The target is a lipoprotein from the bacterium Geoalkalibacter, and the sequence here may be just one domain of it. The binding site spans a helix bearing both hydrophobic and acidic side chains, neighbouring strands and several loops.

Target sequence: MKKSCLLLVLAFFTLSLACTERQDVAPEQVLEETENIRQVAMFEDQQGSRIVAFEFAPGVSAEKIRDHAESLRHVEGRLLGAYFFEEGSRSIPPNILRRSLAIMNAVDLLYDTPEVDKWHFAFMRPFAGESRFVDCVENPQDALCRKGD

The starting design is a 93-residue minibinder: GRSFAEILAAVLRKMKEKKLEVLDHPKEFIKILKEEIGGDASNKEVVEFLRKNMKGVTLDDFRKQMHSKGVKDDEMILHGFNALKTFYLENKN

Modelled complex:
């Protein structure tokens, strides 16, 4: 829970005069979820490229997953990778993605961590070109899907 | 052999010489990279090259490397970095 005006204190001139601004605590990540599609992990680099993991409830249609993916915020010219796990899967733990130093590390953790199950859908907005949405159950050999051992 | 920074700087210089923006021509960027690595490097060889050399590399790290090799166009450097990240994701598997 954060507060505003009470933080005013402040020292120097930076406390501006009459009232203070709260120290800008890095806010919790803005979640991009719905009732049936929960965001469970995210890494975003300083340029706005990101890898995001979701879990979805039983019965959610592929069309709903695609619509959710296409609605995710993005910056043109940046990479977005979104990965959708069935509820109850061993998706990537939230703190593992937050420990990534760079997008390639986050990608490696997603693809190479043995405790992460295969995701059902993947969505990518590439640096340039068209986005792709893949059903990894139907197309398990797609590059956006985690191949079996 | 040439270092990662030398190879990528050469790629970016060639894009600039051809007056090709990386944002508009990501496939040409990768083609030139393949040529610079080994003349006809495969996608798998490019992925391995990136895995060995870009693990843990941030944009700030990459920019410093490019600046150290005389490439100063920060927008081109950013787009090159993003093209490498995208290629890695598309081809890692």
């Amino acid at each position: 829970m954060k507060k505003s005006c009470l933080l005013l204190v402040l020292a120097f001139f930076t406390l501006s005069l009459a009232c203070t601004e709260r120290q800008d605590v890095a806010p919790e990540q803005v979640l991009e979820e719905t009732e049936n599609i929960r965001q469970v992990a995210m890494f975003e680099d300083q340029q706005g490229s990101r890898i995001v993991a979701f879990e979805f409830a039983p019965g959610v249609s592929a069309e709903k997953i695609r619509d959710h993916a296409e609605s995710l915020r993005h910056v043109e010219g940046r990479l977005l990778g979104a990965y959708f796990f069935e509820e109850g899967s061993r998706s990537i733990p939230p703190n593992i993605l937050r420990r990534s130093l760079a997008i390639m590390n986050a990608v490696d953790l997603l693809y190479d961590t043995p405790e992460v199950d295969k995701w059902h859908f993947a969505f990518m907005r590439p640096f340039a070109g068209e986005s792709r949405f893949v059903d990894c159950v139907e197309n398990p050999q797609d590059a956006l899907c985690r191949k079996g051992d | 052999g040439r270092s990662f920074a030398e190879i990528l700087a050469a790629v970016l210089r060639k894009m600039k010489e051809k007056k090709l923006e990386v944002l508009d021509h990501p496939k040409e960027f990768i083609k030139i990279l393949k040529e610079e690595i080994g003349g006809d490097a495969s996608n798998k060889e490019v992925v391995e090259f990136l895995r060995k050399n870009m693990k843990g590399v941030t944009l700030d790290d990459f920019r410093k490397q490019m600046h150290s090799k005389g490439v100063k166009d920060d927008e081109m450097i950013l787009h090159g970095f993003n093209a490498l990240k995208t290629f890695y994701l598309e081809n890692k598997n």

All structures and outcomes below are computational predictions focused on the binding interface, not measurements. Each variant is built from, and compared with, the best design so far.

## Gly56→Asn and Lys92→Arg

Both replacements sit in binder loops. Gly56 hydrogen-bonds through its backbone to target Asn105, while Lys92 rests against target Val107, Asp108 and Tyr111 and forms salt bridges with Asp108 and Asp112.

Predicted affinity is higher, and both replacements are kept. Asn56 touches target Leu101, Arg92 preserves the salt bridges, and binder Lys55 now pairs with target Asp108. Either replacement could be responsible.

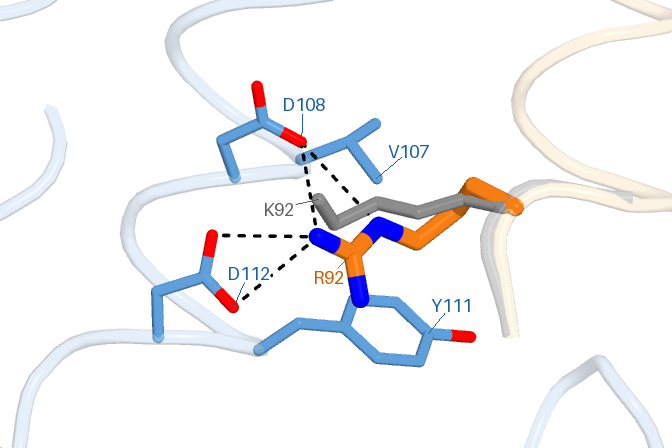
Lys92→Arg, with the old side chain gray, the new one orange, and target Val107, Asp108, Tyr111 and Asp112 blue. Dashes in these pictures mark polar contacts in a single prediction; the text goes by what most predictions agree on, which may be fewer bonds.

## His79→Glu and Leu89→Met

On the binder's fifth helix, His79 touches target Phe127, and Leu89 sits against target Leu79, Val107 and Met124.

Predicted affinity is essentially unchanged, so neither is adopted. Glu79 still meets Phe127, and Met89 trades Val107 for target Ile51 and Gly81. One hydrophobic side chain seems able to stand in for another at position 89.

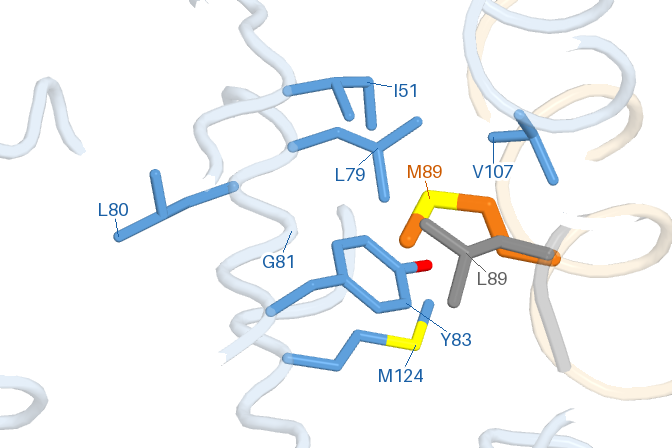
Leu89→Met among target Ile51, Leu79, Gly81, Val107 and Met124.

## Tyr88→Met

Tyr88, on the same helix, lies against target Met104 and Asp108 and hydrogen-bonds to the latter.

The variant has far lower predicted affinity and is dropped. It cannot be placed reliably on the target, so its contacts are unknown. Methionine lacks both the ring and the hydroxyl, and either loss may matter.

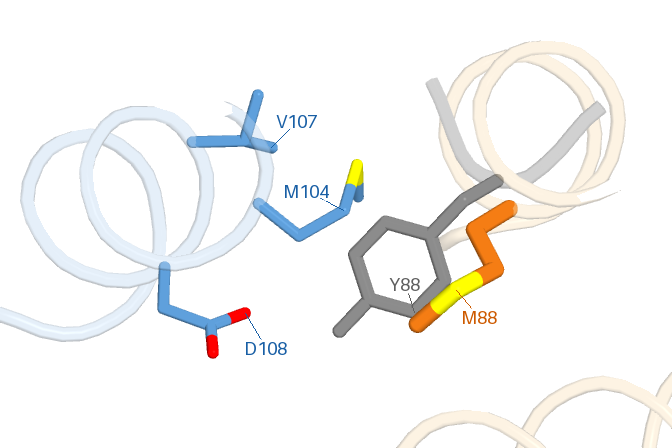
Tyr88→Met beside target Met104, Val107 and Asp108.

## Asn82→Leu

Asn82, also on the fifth helix, hydrogen-bonds to the backbone of target Gly77 and touches Phe127.

With leucine, predicted affinity is far lower, and Asn82 stays. No dependable binding arrangement emerges. Leucine is similar in size but has no side-chain hydrogen-bonding groups, which suggests that the amide matters.

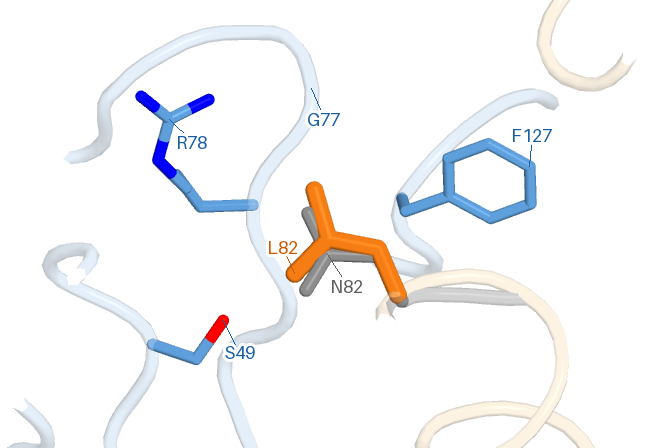
Asn82→Leu, overlaid on the earlier design's pose, near target Gly77 and Phe127.

## Thr86→Ile and Glu90→Ile

Further along that helix, Thr86 touches target Pro126 and hydrogen-bonds to the backbone of Phe127. Binder Glu90 contacts target Met124.

This pair lowers predicted affinity and is set aside. Ile86 meets target Leu79, Pro126 and Phe127, and Ile90 still reaches Met124. Losing threonine's hydrogen bond may outweigh the added hydrophobic contact, though the two effects cannot be separated.

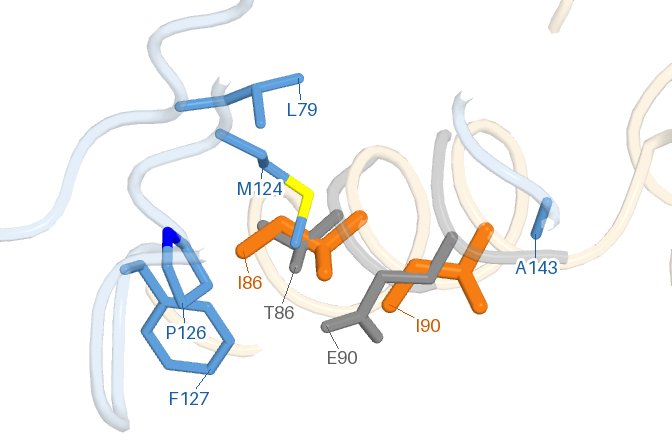
Thr86→Ile and Glu90→Ile with target Leu79, Met124, Pro126 and Phe127.

## Lys55→Ser and Lys69→Gln

Loop residue Lys55 forms a salt bridge with target Asp108. Lys69, on the fourth helix, has no lasting contact with the target.

Predicted affinity comes out higher, making this the best design so far. Ser55 makes a backbone-to-backbone hydrogen bond with target Asn105, while Gln69 stays out of steady contact. Binder Leu50 now reaches target Met104, and binder Arg51 pairs with target Asp112, so the region may settle more snugly.

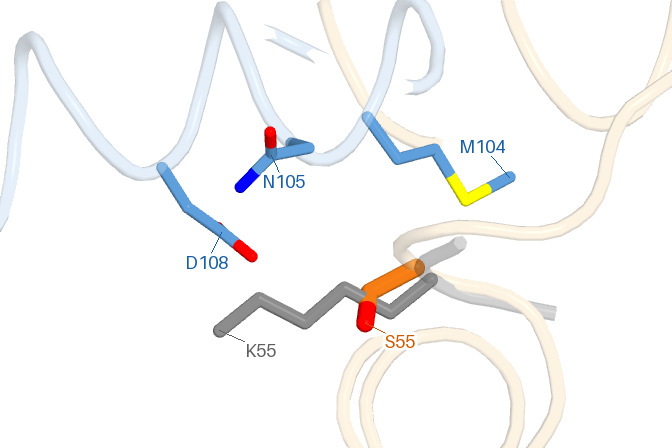
Lys55→Ser near target Met104, Asn105 and Asp108.

## Arg51→Gln and Glu90→Asn

Arg51, on the binder's third helix, holds that salt bridge to Asp112, and Glu90 leans on target Met124.

The result is lower predicted affinity, and neither is kept. Gln51 only grazes target Met104 and Asp108, whereas Asn90 retains the Met124 contact. The missing charge pair is a plausible cause, but is not tested alone.

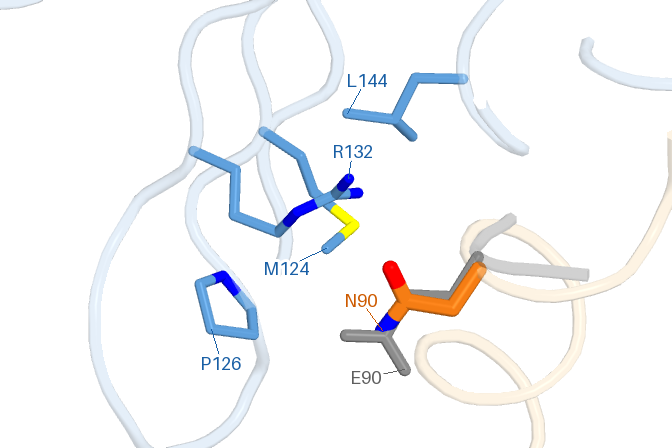
Glu90→Asn with target Met124, Pro126, Arg132 and Leu144.

## Ser55→Lys

This replacement restores the original lysine where Ser55 bonds to the backbone of target Asn105.

Predicted affinity is lower, so serine remains. Lys55 merely brushes the target, and the backbone bond disappears along with the contacts from binder Leu50 and Arg51. Since Gln69 is still present, serine probably accounts for the earlier gain.

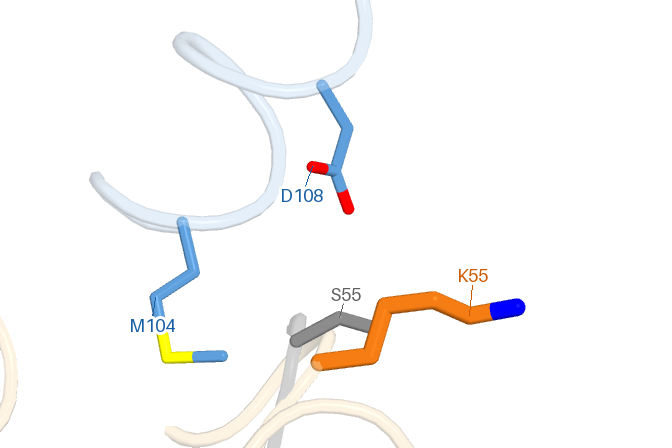
Ser55→Lys beside target Met104 and Asp108.

## Lys85→Phe

Lys85, on the fifth helix, forms a salt bridge with target Asp45, hydrogen-bonds to Ser49 and touches Ile103.

Predicted affinity is far higher, and Phe85 is carried forward. Its ring nestles among target Leu79, Ile103, Val107, Met124 and Phe127. The binder shifts: its Asp60 gains a hydrogen bond to target Gln47, while its Leu50 and Arg51 lose their hold. Covering this hydrophobic patch appears to be worth much more than lysine's polar bonds, which must compete with water.

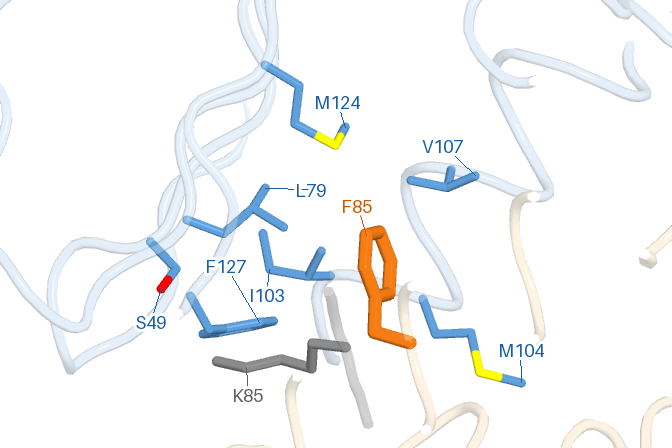
Lys85→Phe among target Leu79, Ile103, Val107, Met124 and Phe127.

## Asn82→Leu and Arg92→Lys

In the shifted arrangement, Asn82 touches target Phe127 and Ala128 and hydrogen-bonds to both backbones. Arg92 pairs with target Asp108 and Asp112.

Together the replacements give far lower predicted affinity and are discarded. The binder moves again. Lys92 keeps both salt bridges, but Leu82 simply rests on Phe127 without hydrogen bonds. Given its earlier result alone, Leu82 is the likelier cause.

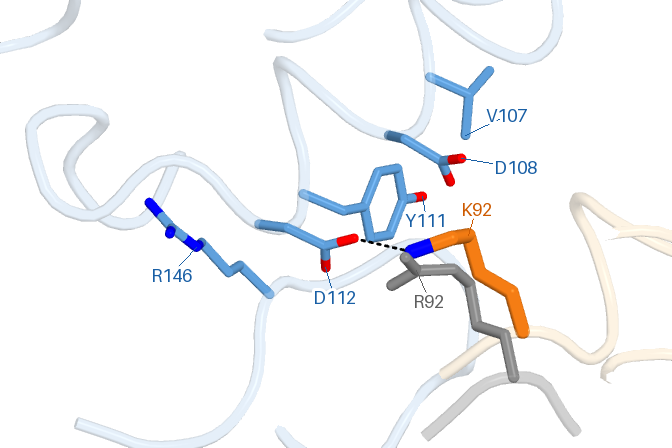
Arg92→Lys with target Val107, Asp108, Tyr111 and Asp112.

## Asn82→Arg and Tyr88→Phe

Asn82 grips the target backbone at Phe127 and Ala128, while Tyr88 touches target Met104 and hydrogen-bonds to Asp108.

Here predicted affinity is far lower, and both original residues stay. Arg82 bonds to Ala128 but not Phe127. Phe88 keeps the ring contacts but, without a hydroxyl, loses its hydrogen bond. Either loss could contribute.

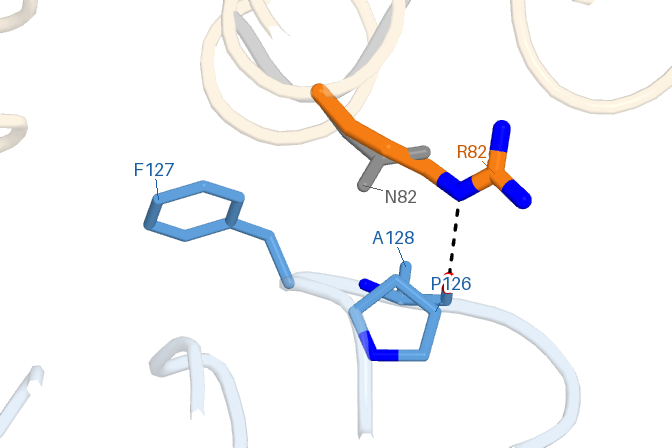
Asn82→Arg against target Pro126, Phe127 and Ala128.

## Phe85→Met and Glu90→Asn

Phe85 covers the hydrophobic patch. Glu90 now touches target Ala143 and hydrogen-bonds through its backbone to Arg146.

This variant is rejected with far lower predicted affinity. The binder shifts, Met85 reaches only target Ile103 and Met104, and Asn90 touches target Met124 and bonds to Arg132. A flexible chain probably covers the patch less well than a broad ring, although Asn90 may share the blame.

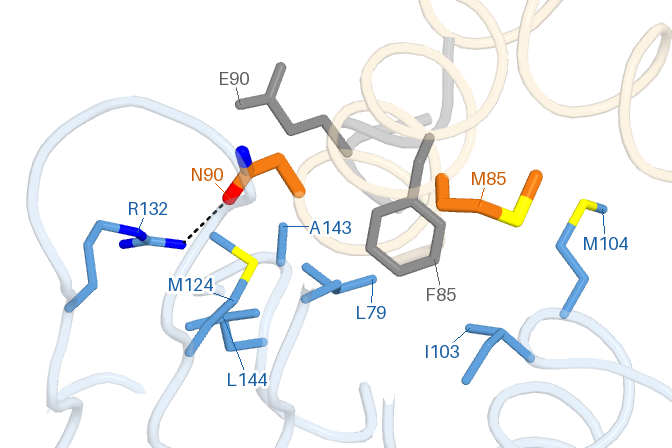
Phe85→Met and Glu90→Asn with target Ile103, Met104, Met124, Arg132 and Ala143.

## Tyr88→His and Leu89→Asn

Tyr88 engages target Met104 and Asp108, and its neighbour Leu89 lies against target Tyr111 and Met124.

Predicted affinity ends up lower, so neither is retained. His88 still touches Met104 and bonds to Asp108, but Asn89 makes only glancing contacts, and binder Arg92 loses its bridge to target Asp112. A polar residue at 89 may suit these hydrophobic neighbours poorly, though histidine could also contribute.

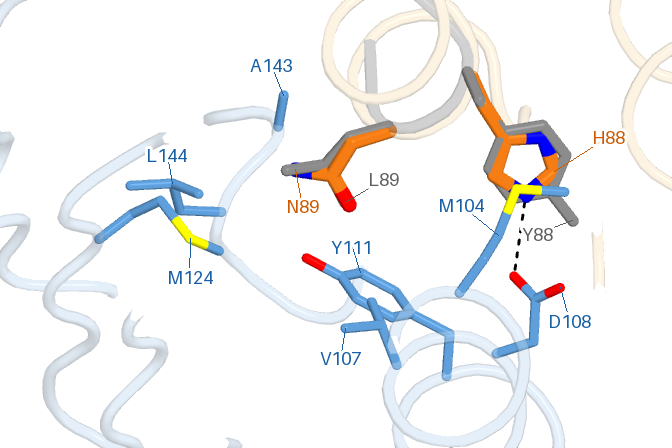
Tyr88→His and Leu89→Asn near target Met104, Asp108, Tyr111 and Met124.

## Leu50→Ile and Ser55→Leu

Leu50, on the third helix, now just skims target Met104, and Ser55 holds its backbone bond to target Asn105.

Predicted affinity is about level, and the best design so far stands. Ile50 remains peripheral, while Leu55 keeps the bond and adds contact with Met104. Small size therefore seems unnecessary at 55, where the backbone bond better tracks the outcomes.

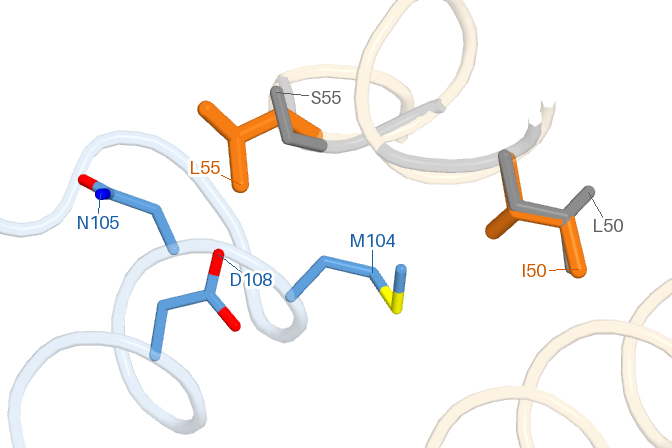
Leu50→Ile and Ser55→Leu beside target Met104, Asn105 and Asp108.

## Asn56→Gly and Arg92→Val

In the binder's loops, Asn56 touches target Leu101, and Arg92 bridges to target Asp108 and Asp112.

The variant shows lower predicted affinity and is not kept. Gly56 scarcely reaches the target, and Val92 makes no consistent contact. Losing the positive charge opposite the aspartates is a likely cost, and the lost Leu101 contact may add to it.

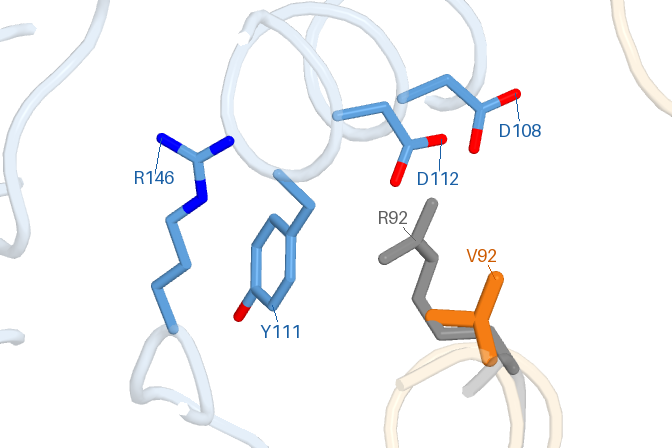
Arg92→Val with target Asp108, Tyr111, Asp112 and Arg146.

## What this target wants

The best design overall comes from the Lys85→Phe variant, which also carries Lys55→Ser, Gly56→Asn, Lys69→Gln and Lys92→Arg. Its predicted affinity is far higher than the starting design's, and its interface is modelled with confidence.

Final sequence: GRSFAEILAAVLRKMKEKKLEVLDHPKEFIKILKEEIGGDASNKEVVEFLRKNMSNVTLDDFRKQMHSQGVKDDEMILHGFNALFTFYLENRN

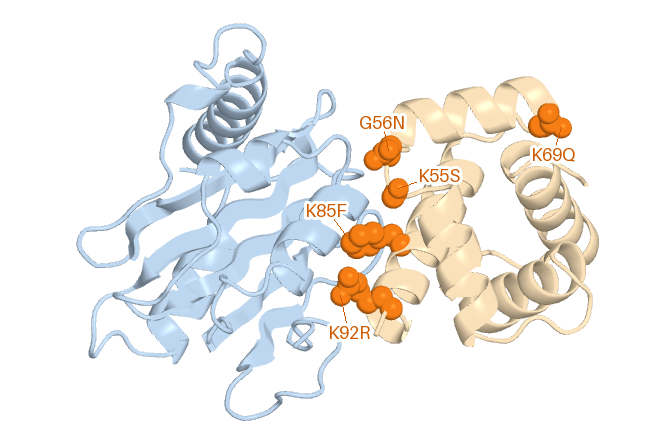
The final complex, with the target pale blue, the binder pale orange and the side chains that differ from the start as orange spheres.

The predictions favor an interface carried by the binder's fifth helix, with an aromatic ring at 85 covering the target's hydrophobic patch. Around it, they favor asparagine at 82 to bond with the target backbone, tyrosine at 88 to offer a ring and a hydrogen bond to target Asp108, and probably a hydrophobic residue at 89. In the binder's loops, they point to a positive charge at 92 and a residue at 55 that preserves the backbone bond to target Asn105.

They argue against lysine at 55 or 85, leucine at 82 and methionine at 88. Hydrophobic side chains appear to help where they meet a hydrophobic surface, but are best avoided where they would remove the hydrogen bonds at 82 or 88.